Engineer: The target is a YD repeat-containing protein from Flavobacterium, or possibly one domain of it, and the binder is a nanobody.

Target sequence: MRYIPLLLFFLLCSCGSVKIKELKDDYTQPLVGKVKSIHATIYEYRIVDKDTSVWSKSHVMEFDRNNLLIKETKTNEHYTTELNYKYTNGLVTEMTSPEDKNNYKTVYTYDSNQNCMEEKAFNDDRTFHTLTKVFDVYNNPIEEKRVYFGKMNHTTKTTYNYKEKTIVTEKSFDTLYMVTMKTKMKFNKNGFITRSEIIKENAPNNFDQYKIDKAGNLIQKTSHYSDGTIKETFSYQNTYDKTGNIITRKKFYNGKLVGKTVFDVTYW

Starting nanobody: QLQLVESGGGLVQAGGSMRLSCAASGSIRFYLMGWHRQAPGKQRELVAAILGDGTYYDDSVKGRFTISRDNTKNTVYLQMNSLKVEDTAVYYCARFDGSGVDPDYWGQGTQVTVSS

A model of the two together, with the target as the first chain:
Amino acid sequence: MRYIPLLLFFLLCSCGSVKIKELKDDYTQPLVGKVKSIHATIYEYRIVDKDTSVWSKSHVMEFDRNNLLIKETKTNEHYTTELNYKYTNGLVTEMTSPEDKNNYKTVYTYDSNQNCMEEKAFNDDRTFHTLTKVFDVYNNPIEEKRVYFGKMNHTTKTTYNYKEKTIVTEKSFDTLYMVTMKTKMKFNKNGFITRSEIIKENAPNNFDQYKIDKAGNLIQKTSHYSDGTIKETFSYQNTYDKTGNIITRKKFYNGKLVGKTVFDVTYW
Amino acid sequence: QLQLVESGGGLVQAGGSMRLSCAASGSIRFYLMGWHRQAPGKQRELVAAILGDGTYYDDSVKGRFTISRDNTKNTVYLQMNSLKVEDTAVYYCARFDGSGVDPDYWGQGTQVTVSS
């Protein structure tokens, strides 16, 4: 099952700190108003043997009166997945899949600052995935360790420069020879990533730039060669209902329509 | 953005062999890559996974299937030997970006049919 870690709205613990925010994917959006449910229908336009084909899938999200996500239903051409969420004091503590015969479950554990320091996923009471996190004084993760099947792991170490608004990450795996991937990023005053590059040892870096609206929606991603020339561009066009939630989002690749999401938003 | 395209599936007799390929439109080097399968009426299940030099196999395929990769071609392989009728399924390539327990990207799938 594909899962972006649930939107744990990060608590801001100190004056002047910036919580680094995750960008919303193509199928979700920041909520405006008392939303009861969102039914997203996702259309993808793919070229197969010179013909354009349209695929669709759906994503239904159901919320309680406090805008906490309590249920998701994801449907594509192959399967339907249902996910249920339990909360303690406004923090997700458990996610389960009621149709999963293997008793699939994820358990979330928090530190004293309400940061999610551990996600542990089970099939039939056996742990198959553990994510642990360590946080800095501004509640941004500085170390993340993933262990798959009790034996395959990788670690991400993150260094923040809050004055220069830069982030450096180093991902390593395979304890035999410590292969690493190093990424340098920039963020804006609102905590959104605006530039990202993978650091090459013996070559100038290509880089990505991101334009993000005030609500945190991605408007444009431009990939560049190291000399600054544009390699490719993704752009997005949104329409909104009267409350301010997105009801359509069109996705363009180099100016060509490649996708559309239609959101049916229901209010309390 | 990332595209994963599986190939190599088809019809094979029980006891036979088949090699699946998954071509990625971007890098696979630093990611957990997996092969999943889904038989009709069943849930999708992880068959094999690879991260660096580490591999994982479901018990039902251990010793018969081998996952491998070629980072320069951005391609993941599944060598399937001693095939059984119960291996009949649609096989999916997947990439985990580390945001959760489920893959972040899936291929379209390739059908493998094992006849008796």

Where does the nanobody sit?

Analyst: On a surface of strands and loops that includes the target's Phe128, Tyr148, Phe149, Met152 and Phe173. All three of its binding loops, the CDRs, take part, as does some framework. Every structure and binding effect here is predicted by computation rather than measured. Numbering runs sequentially along each chain, with no antibody scheme.

Engineer: Trial 1 combines D53E, G98L and P103E. What happens?

Analyst: In CDR2, Asp53 makes a backbone hydrogen bond with the target's Asp174, despite their like charges. In CDR3, Gly98 makes one with the target's Arg146, while Pro103 has no lasting contact. The variant ranks worse than the start, which remains the running best. Its placement is uncertain, so the cause is unclear, though leucine may restrict a backbone that needs glycine's freedom.

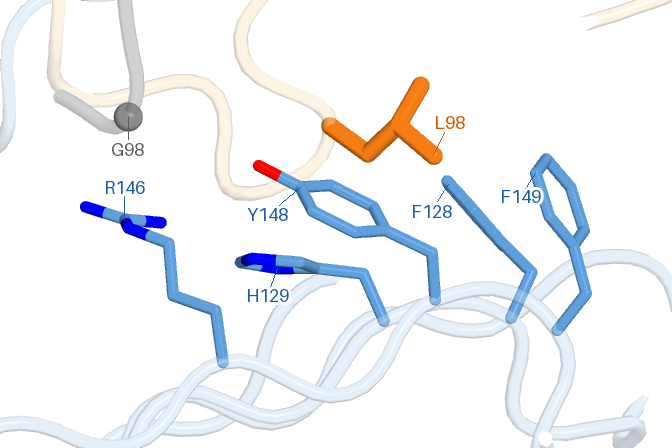
G98L, overlaid on the earlier pose, near the target's Arg146 and Tyr148, with the old side chain gray, the new one orange and target residues blue. Each close-up shows one of several predicted models, with close polar atoms joined by dashes; the text counts only contacts that most of the models share.

Engineer: What about trial 2, Y56I?

Analyst: Tyr56 in CDR2 rests against the target's Phe149. The modelled interaction gets much weaker, and no reliable pose emerges. In this setting, a short branched side chain may be unable to replace the contact between two rings.

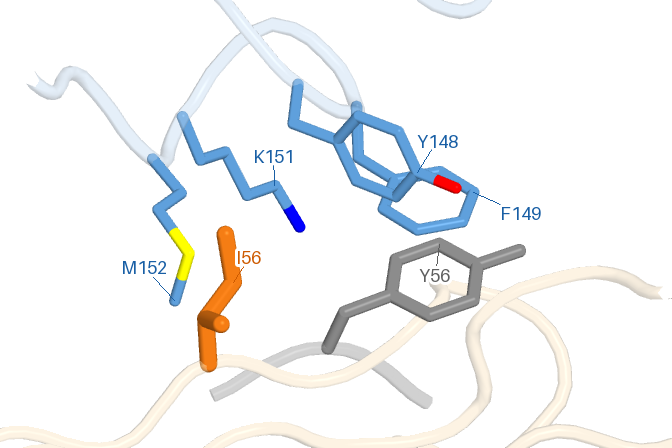
Y56I beside the target's Phe149 and Met152.

Engineer: Trial 3 replaces the same tyrosine through Y56R.

Analyst: The ring against the target's Phe149 goes again, and this design ranks far lower than the running best. Arginine cannot be placed with confidence, but its charge plausibly suits that hydrophobic neighbour poorly.

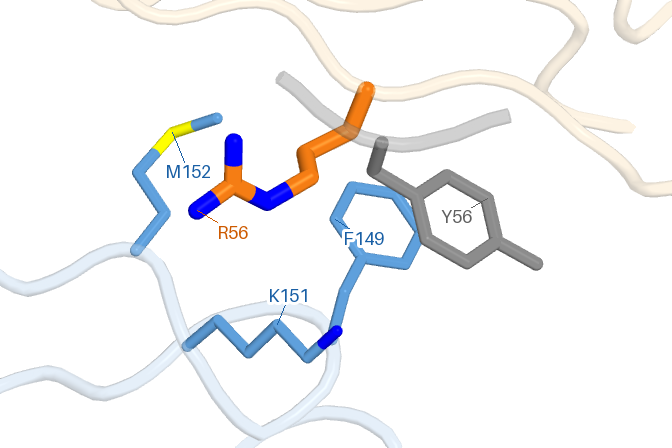
Y56R with the target's Phe149, Lys151 and Met152.

Engineer: How do D53R, Y56M and V101W fare in trial 4?

Analyst: Besides the residues facing the target's Asp174 and Phe149, they change Val101 in CDR3, which lies against the target's Tyr104, Phe128 and His129. The result is a poorer predicted binder. Arginine could in principle pair with that aspartate, but there is no dependable structure to show it, and the three effects cannot be separated.

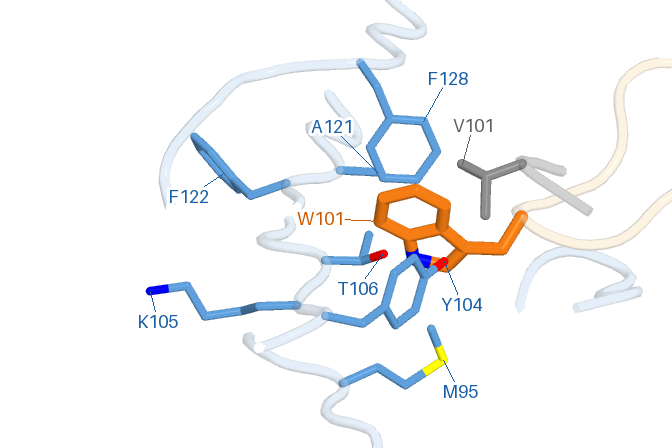
V101W, overlaid on the earlier pose, near the target's Met95, Tyr104 and Phe128.

Engineer: Trial 5 brings F30K, G54L and G100M.

Analyst: Phe30 in CDR1 nestles among the target's Phe173, Val179, Thr180 and Met181. The glycines only graze the target, Gly54 at Met152 and Gly100 at His129, Arg146 and Tyr148. The modelled interface deteriorates sharply, leaving the new contacts unknown. Putting a charge into a largely hydrophobic patch is a likely cost, although either glycine mutation could contribute.

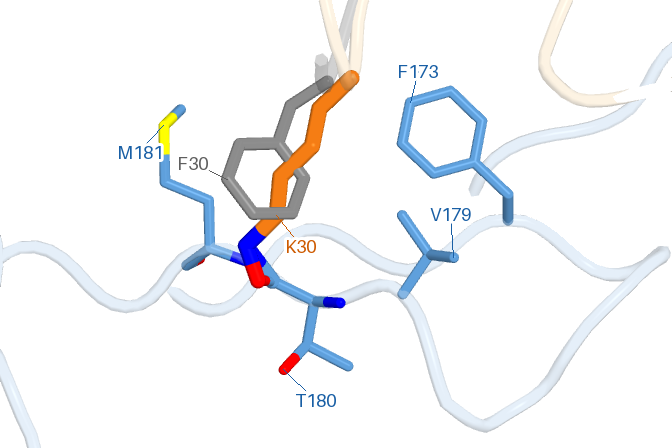
F30K among the target's Phe173, Val179, Thr180 and Met181.

Engineer: And G54W alone, in trial 6?

Analyst: Gly54, in CDR2, has only that light contact with the target's Met152. The variant ranks far worse and finds no convincing pose. The loop may need glycine's flexibility or lack room for bulk, which would also fit the leucine in trial 5.

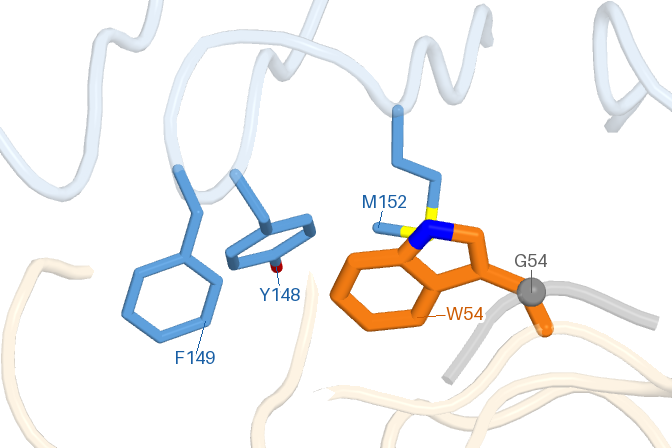
G54W near the target's Tyr148, Phe149 and Met152.

Engineer: What does G52D do in trial 7?

Analyst: Gly52, also in CDR2, brushes the target's Asp174. With aspartate there, the nanobody is a much poorer predicted binder. The geometry is unresolved, but repulsion from that target aspartate and strain in the loop are both plausible.

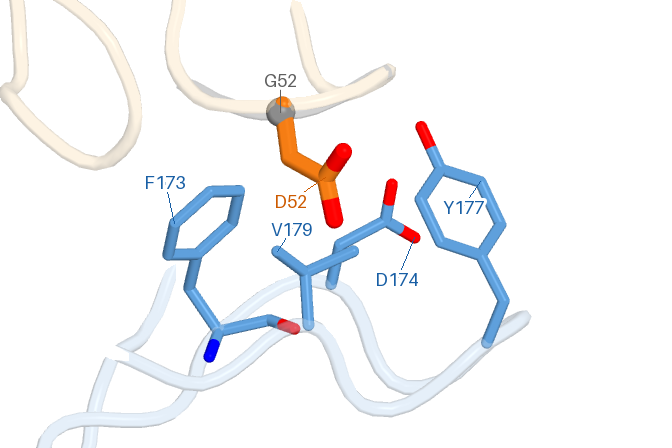
G52D, overlaid on the earlier pose, near the target's Phe173 and Asp174.

Engineer: Trial 8 groups L51V, D53F and D102Q.

Analyst: Leu51 in CDR2 lies across the target's Met152, Asn153, His154 and Phe173. Asp53 has its backbone bond to the target's Asp174, and Asp102 in CDR3 has no consistent partner. The design ranks far lower, with no trustworthy placement. Valine may be too short to span leucine's patch, but nothing isolates that mutation.

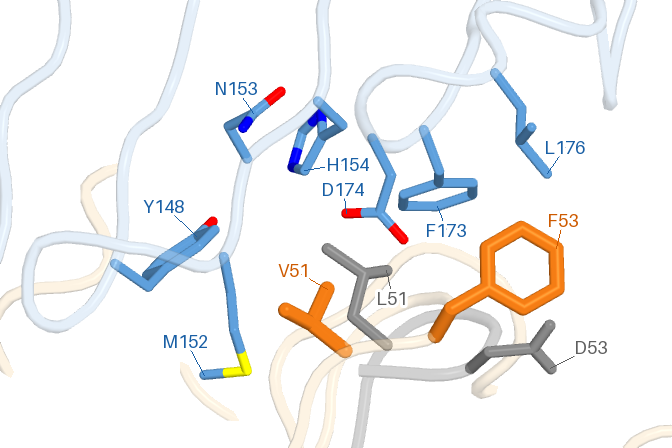
L51V and D53F with the target's Met152, His154, Phe173 and Asp174.

Engineer: What of G52D, D102Q and D104E in trial 9?

Analyst: Gly52 skims the target's Asp174, and neither CDR3 aspartate holds a steady contact. The modelled interaction becomes far weaker, and the pose is uncertain. G52D alone causes a large drop, so it could be enough to explain this one.

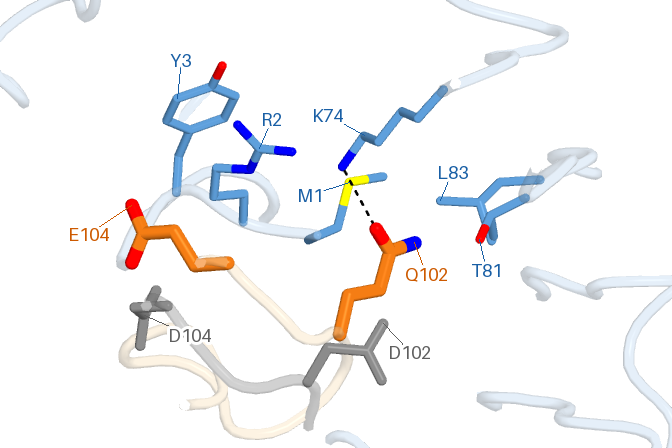
D102Q and D104E with the target's Lys74, Thr81 and Leu83.

Engineer: Trial 10 is S99Y.

Analyst: Ser99 in CDR3 just reaches the target's Arg146. The variant ranks worse, so the running best is still the start. The tyrosine's contacts cannot be assigned, but its ring may be too large for this spot.

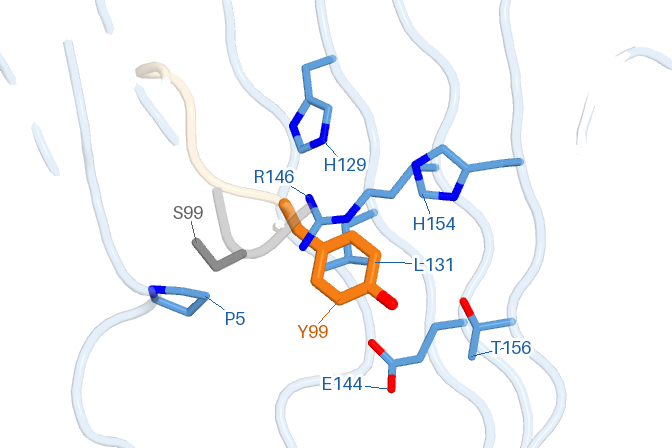
S99Y, overlaid on the earlier pose, near the target's His129, Leu131 and Arg146.

Engineer: How does trial 11, R29I, compare?

Analyst: Arg29 in CDR1 makes glancing contact with the target's Phe173 and Val179. The modelled interface improves, and R29I is carried forward in a new running best. Ile29 settles against the target's Leu176, suggesting that this hydrophobic edge prefers a nonpolar side chain. The binder's Leu51 and Asp53 also gain backbone hydrogen bonds with the target's Thr175, while Leu51 loses contact with the target's Asn153.

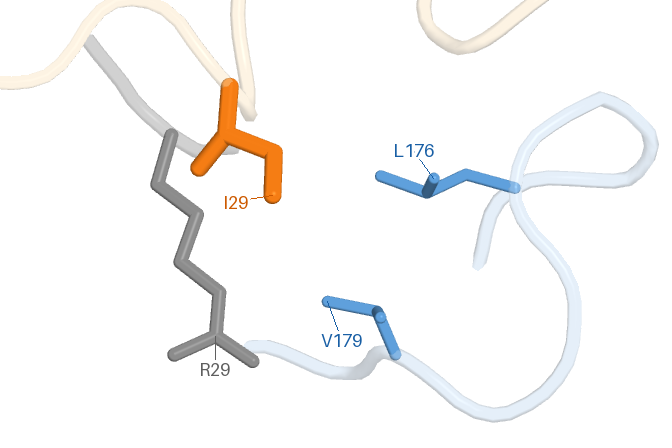
R29I beside the target's Leu176 and Val179.

Engineer: Trial 12 adds V101I to that design.

Analyst: In the running best, Val101 touches the target's Met95 and Tyr104. The variant ranks about the same, and the mutation is not kept. Isoleucine meets the same partners, so its extra carbon seems to add little. Elsewhere, Leu51 regains the target's Asn153.

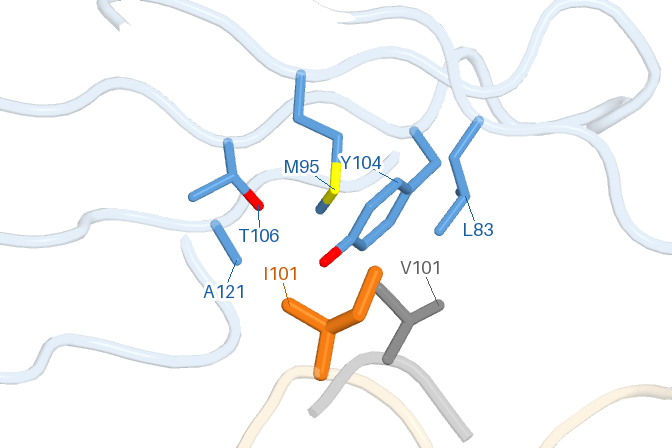
V101I with the target's Met95 and Tyr104.

Engineer: What happens with Y56I, V101I and D102W in trial 13?

Analyst: Tyr56 rests on the target's Phe149, and Val101 on its Met95 and Tyr104. By now, Asp102 touches the target's Tyr79 and hydrogen-bonds to its Thr81. The combination is a better predicted binder, and all three mutations enter the running best.

The pose shifts. Ile56 contacts the target's Phe149 and Met152, Ile101 keeps its contact with Tyr104, and Trp102 only grazes Tyr79 and Thr81. The binder's Phe30 gains the target's His154, Lys171 and Ser172, while the contacts gained in trial 11 with its Leu176 and Thr175 disappear. Y56I alone ranks far worse on the starting design, so its effect seems to depend on the surrounding sequence and pose. No single mutation can take the credit.

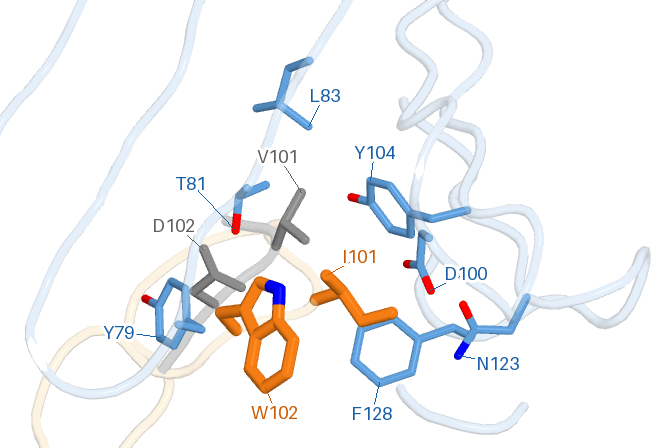
V101I and D102W near the target's Tyr79, Thr81 and Tyr104.

Engineer: Trial 14 introduces I56V, D97Y and G98W.

Analyst: Ile56 lies on the target's Phe149 and Met152. In CDR3, Asp97 brushes the target's Arg146, and Gly98 now has a backbone hydrogen bond with its Tyr148. The modelled interface deteriorates greatly, and the running best stands. No reliable pose explains why, but both trials that replace Gly98 rank lower, hinting that bulk is unwelcome there.

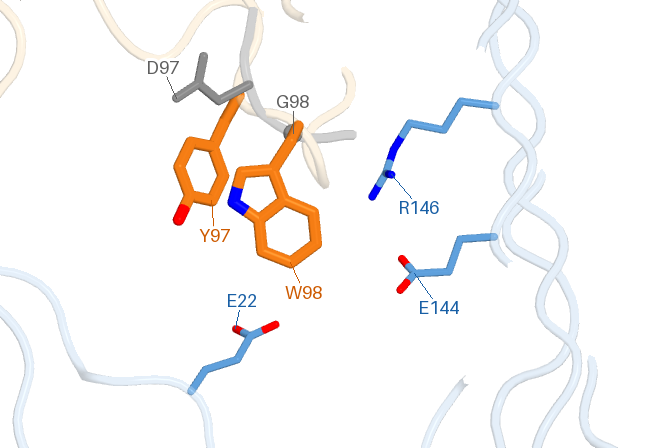
G98W and D97Y near the target's Glu144 and Arg146.

Engineer: And F96W, in trial 15?

Analyst: Phe96 in CDR3 leans on the target's Phe128. The modelled interaction gets stronger, and the mutation is kept. Trp96 has the same partner, so the larger ring may act by adjusting the loop's fit. Ile101 gains the target's Asp100 and Trp102 its Ser97. The binder's framework Arg44 gives up its packing and hydrogen bond with the target's His78 and rests against its Tyr79.

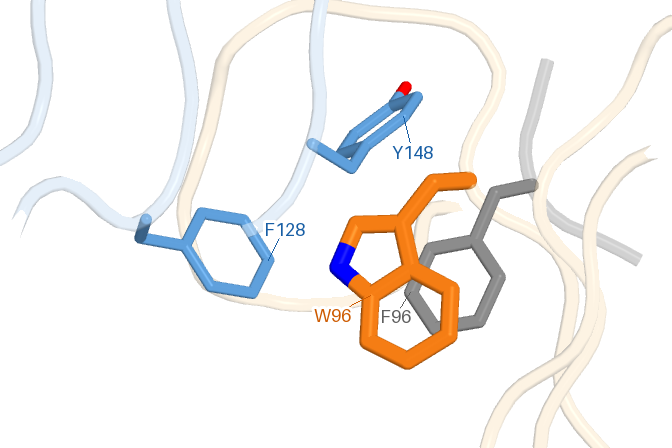
F96W beside the target's Phe128 and Tyr148.

Engineer: Which design is best overall?

Analyst: The one from trial 15, carrying R29I, Y56I, F96W, V101I and D102W. It ranks far better than the start, and its interface is predicted with confidence.

Final nanobody: QLQLVESGGGLVQAGGSMRLSCAASGSIIFYLMGWHRQAPGKQRELVAAILGDGTIYDDSVKGRFTISRDNTKNTVYLQMNSLKVEDTAVYYCARWDGSGIWPDYWGQGTQVTVSS

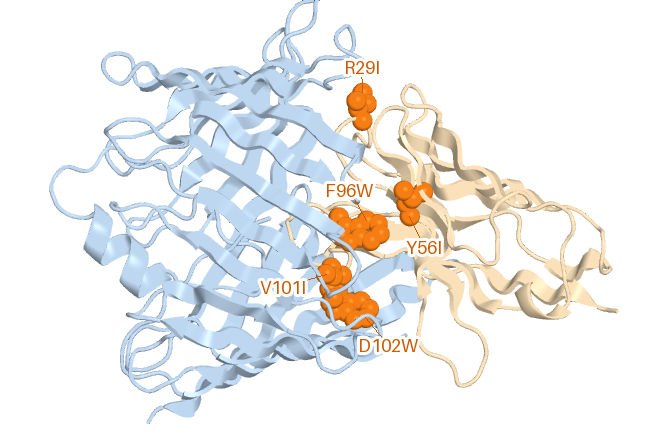
The whole final complex, with the target pale blue, the binder pale orange and side chains that differ from the start as orange spheres.

Engineer: What does this target want from a binder?

Analyst: The predictions favor hydrophobic side chains on all three loops. The binder's Ile29, Phe30 and Leu51 gather around the target's Phe173, and Ile56 covers its Phe149 and Met152, though that isoleucine is supported only in combination. In CDR3, they favor a large aromatic at 96 against the target's Phe128 and a branched aliphatic at 101 against its Tyr104. Trp102, also supported only in combination, spreads over the target's Thr81, Leu83 and nearby loop.

Polar contacts complete the modelled interface. The binder's Gly98 makes backbone hydrogen bonds with the target's Arg146 and Tyr148, Ser99 bonds to its Glu119 and Arg146, and Asp53 to its Thr175. The framework's Tyr92 and Trp106 bond to the target's His78 and Tyr79, respectively.

The predictions favor keeping binder positions 52, 54 and 99 small, and avoiding an acid at 52 or arginine at 56. More tentatively, since the evidence comes from combined mutations, they disfavor a charge at 30, a shorter side chain at 51 and bulk at 98.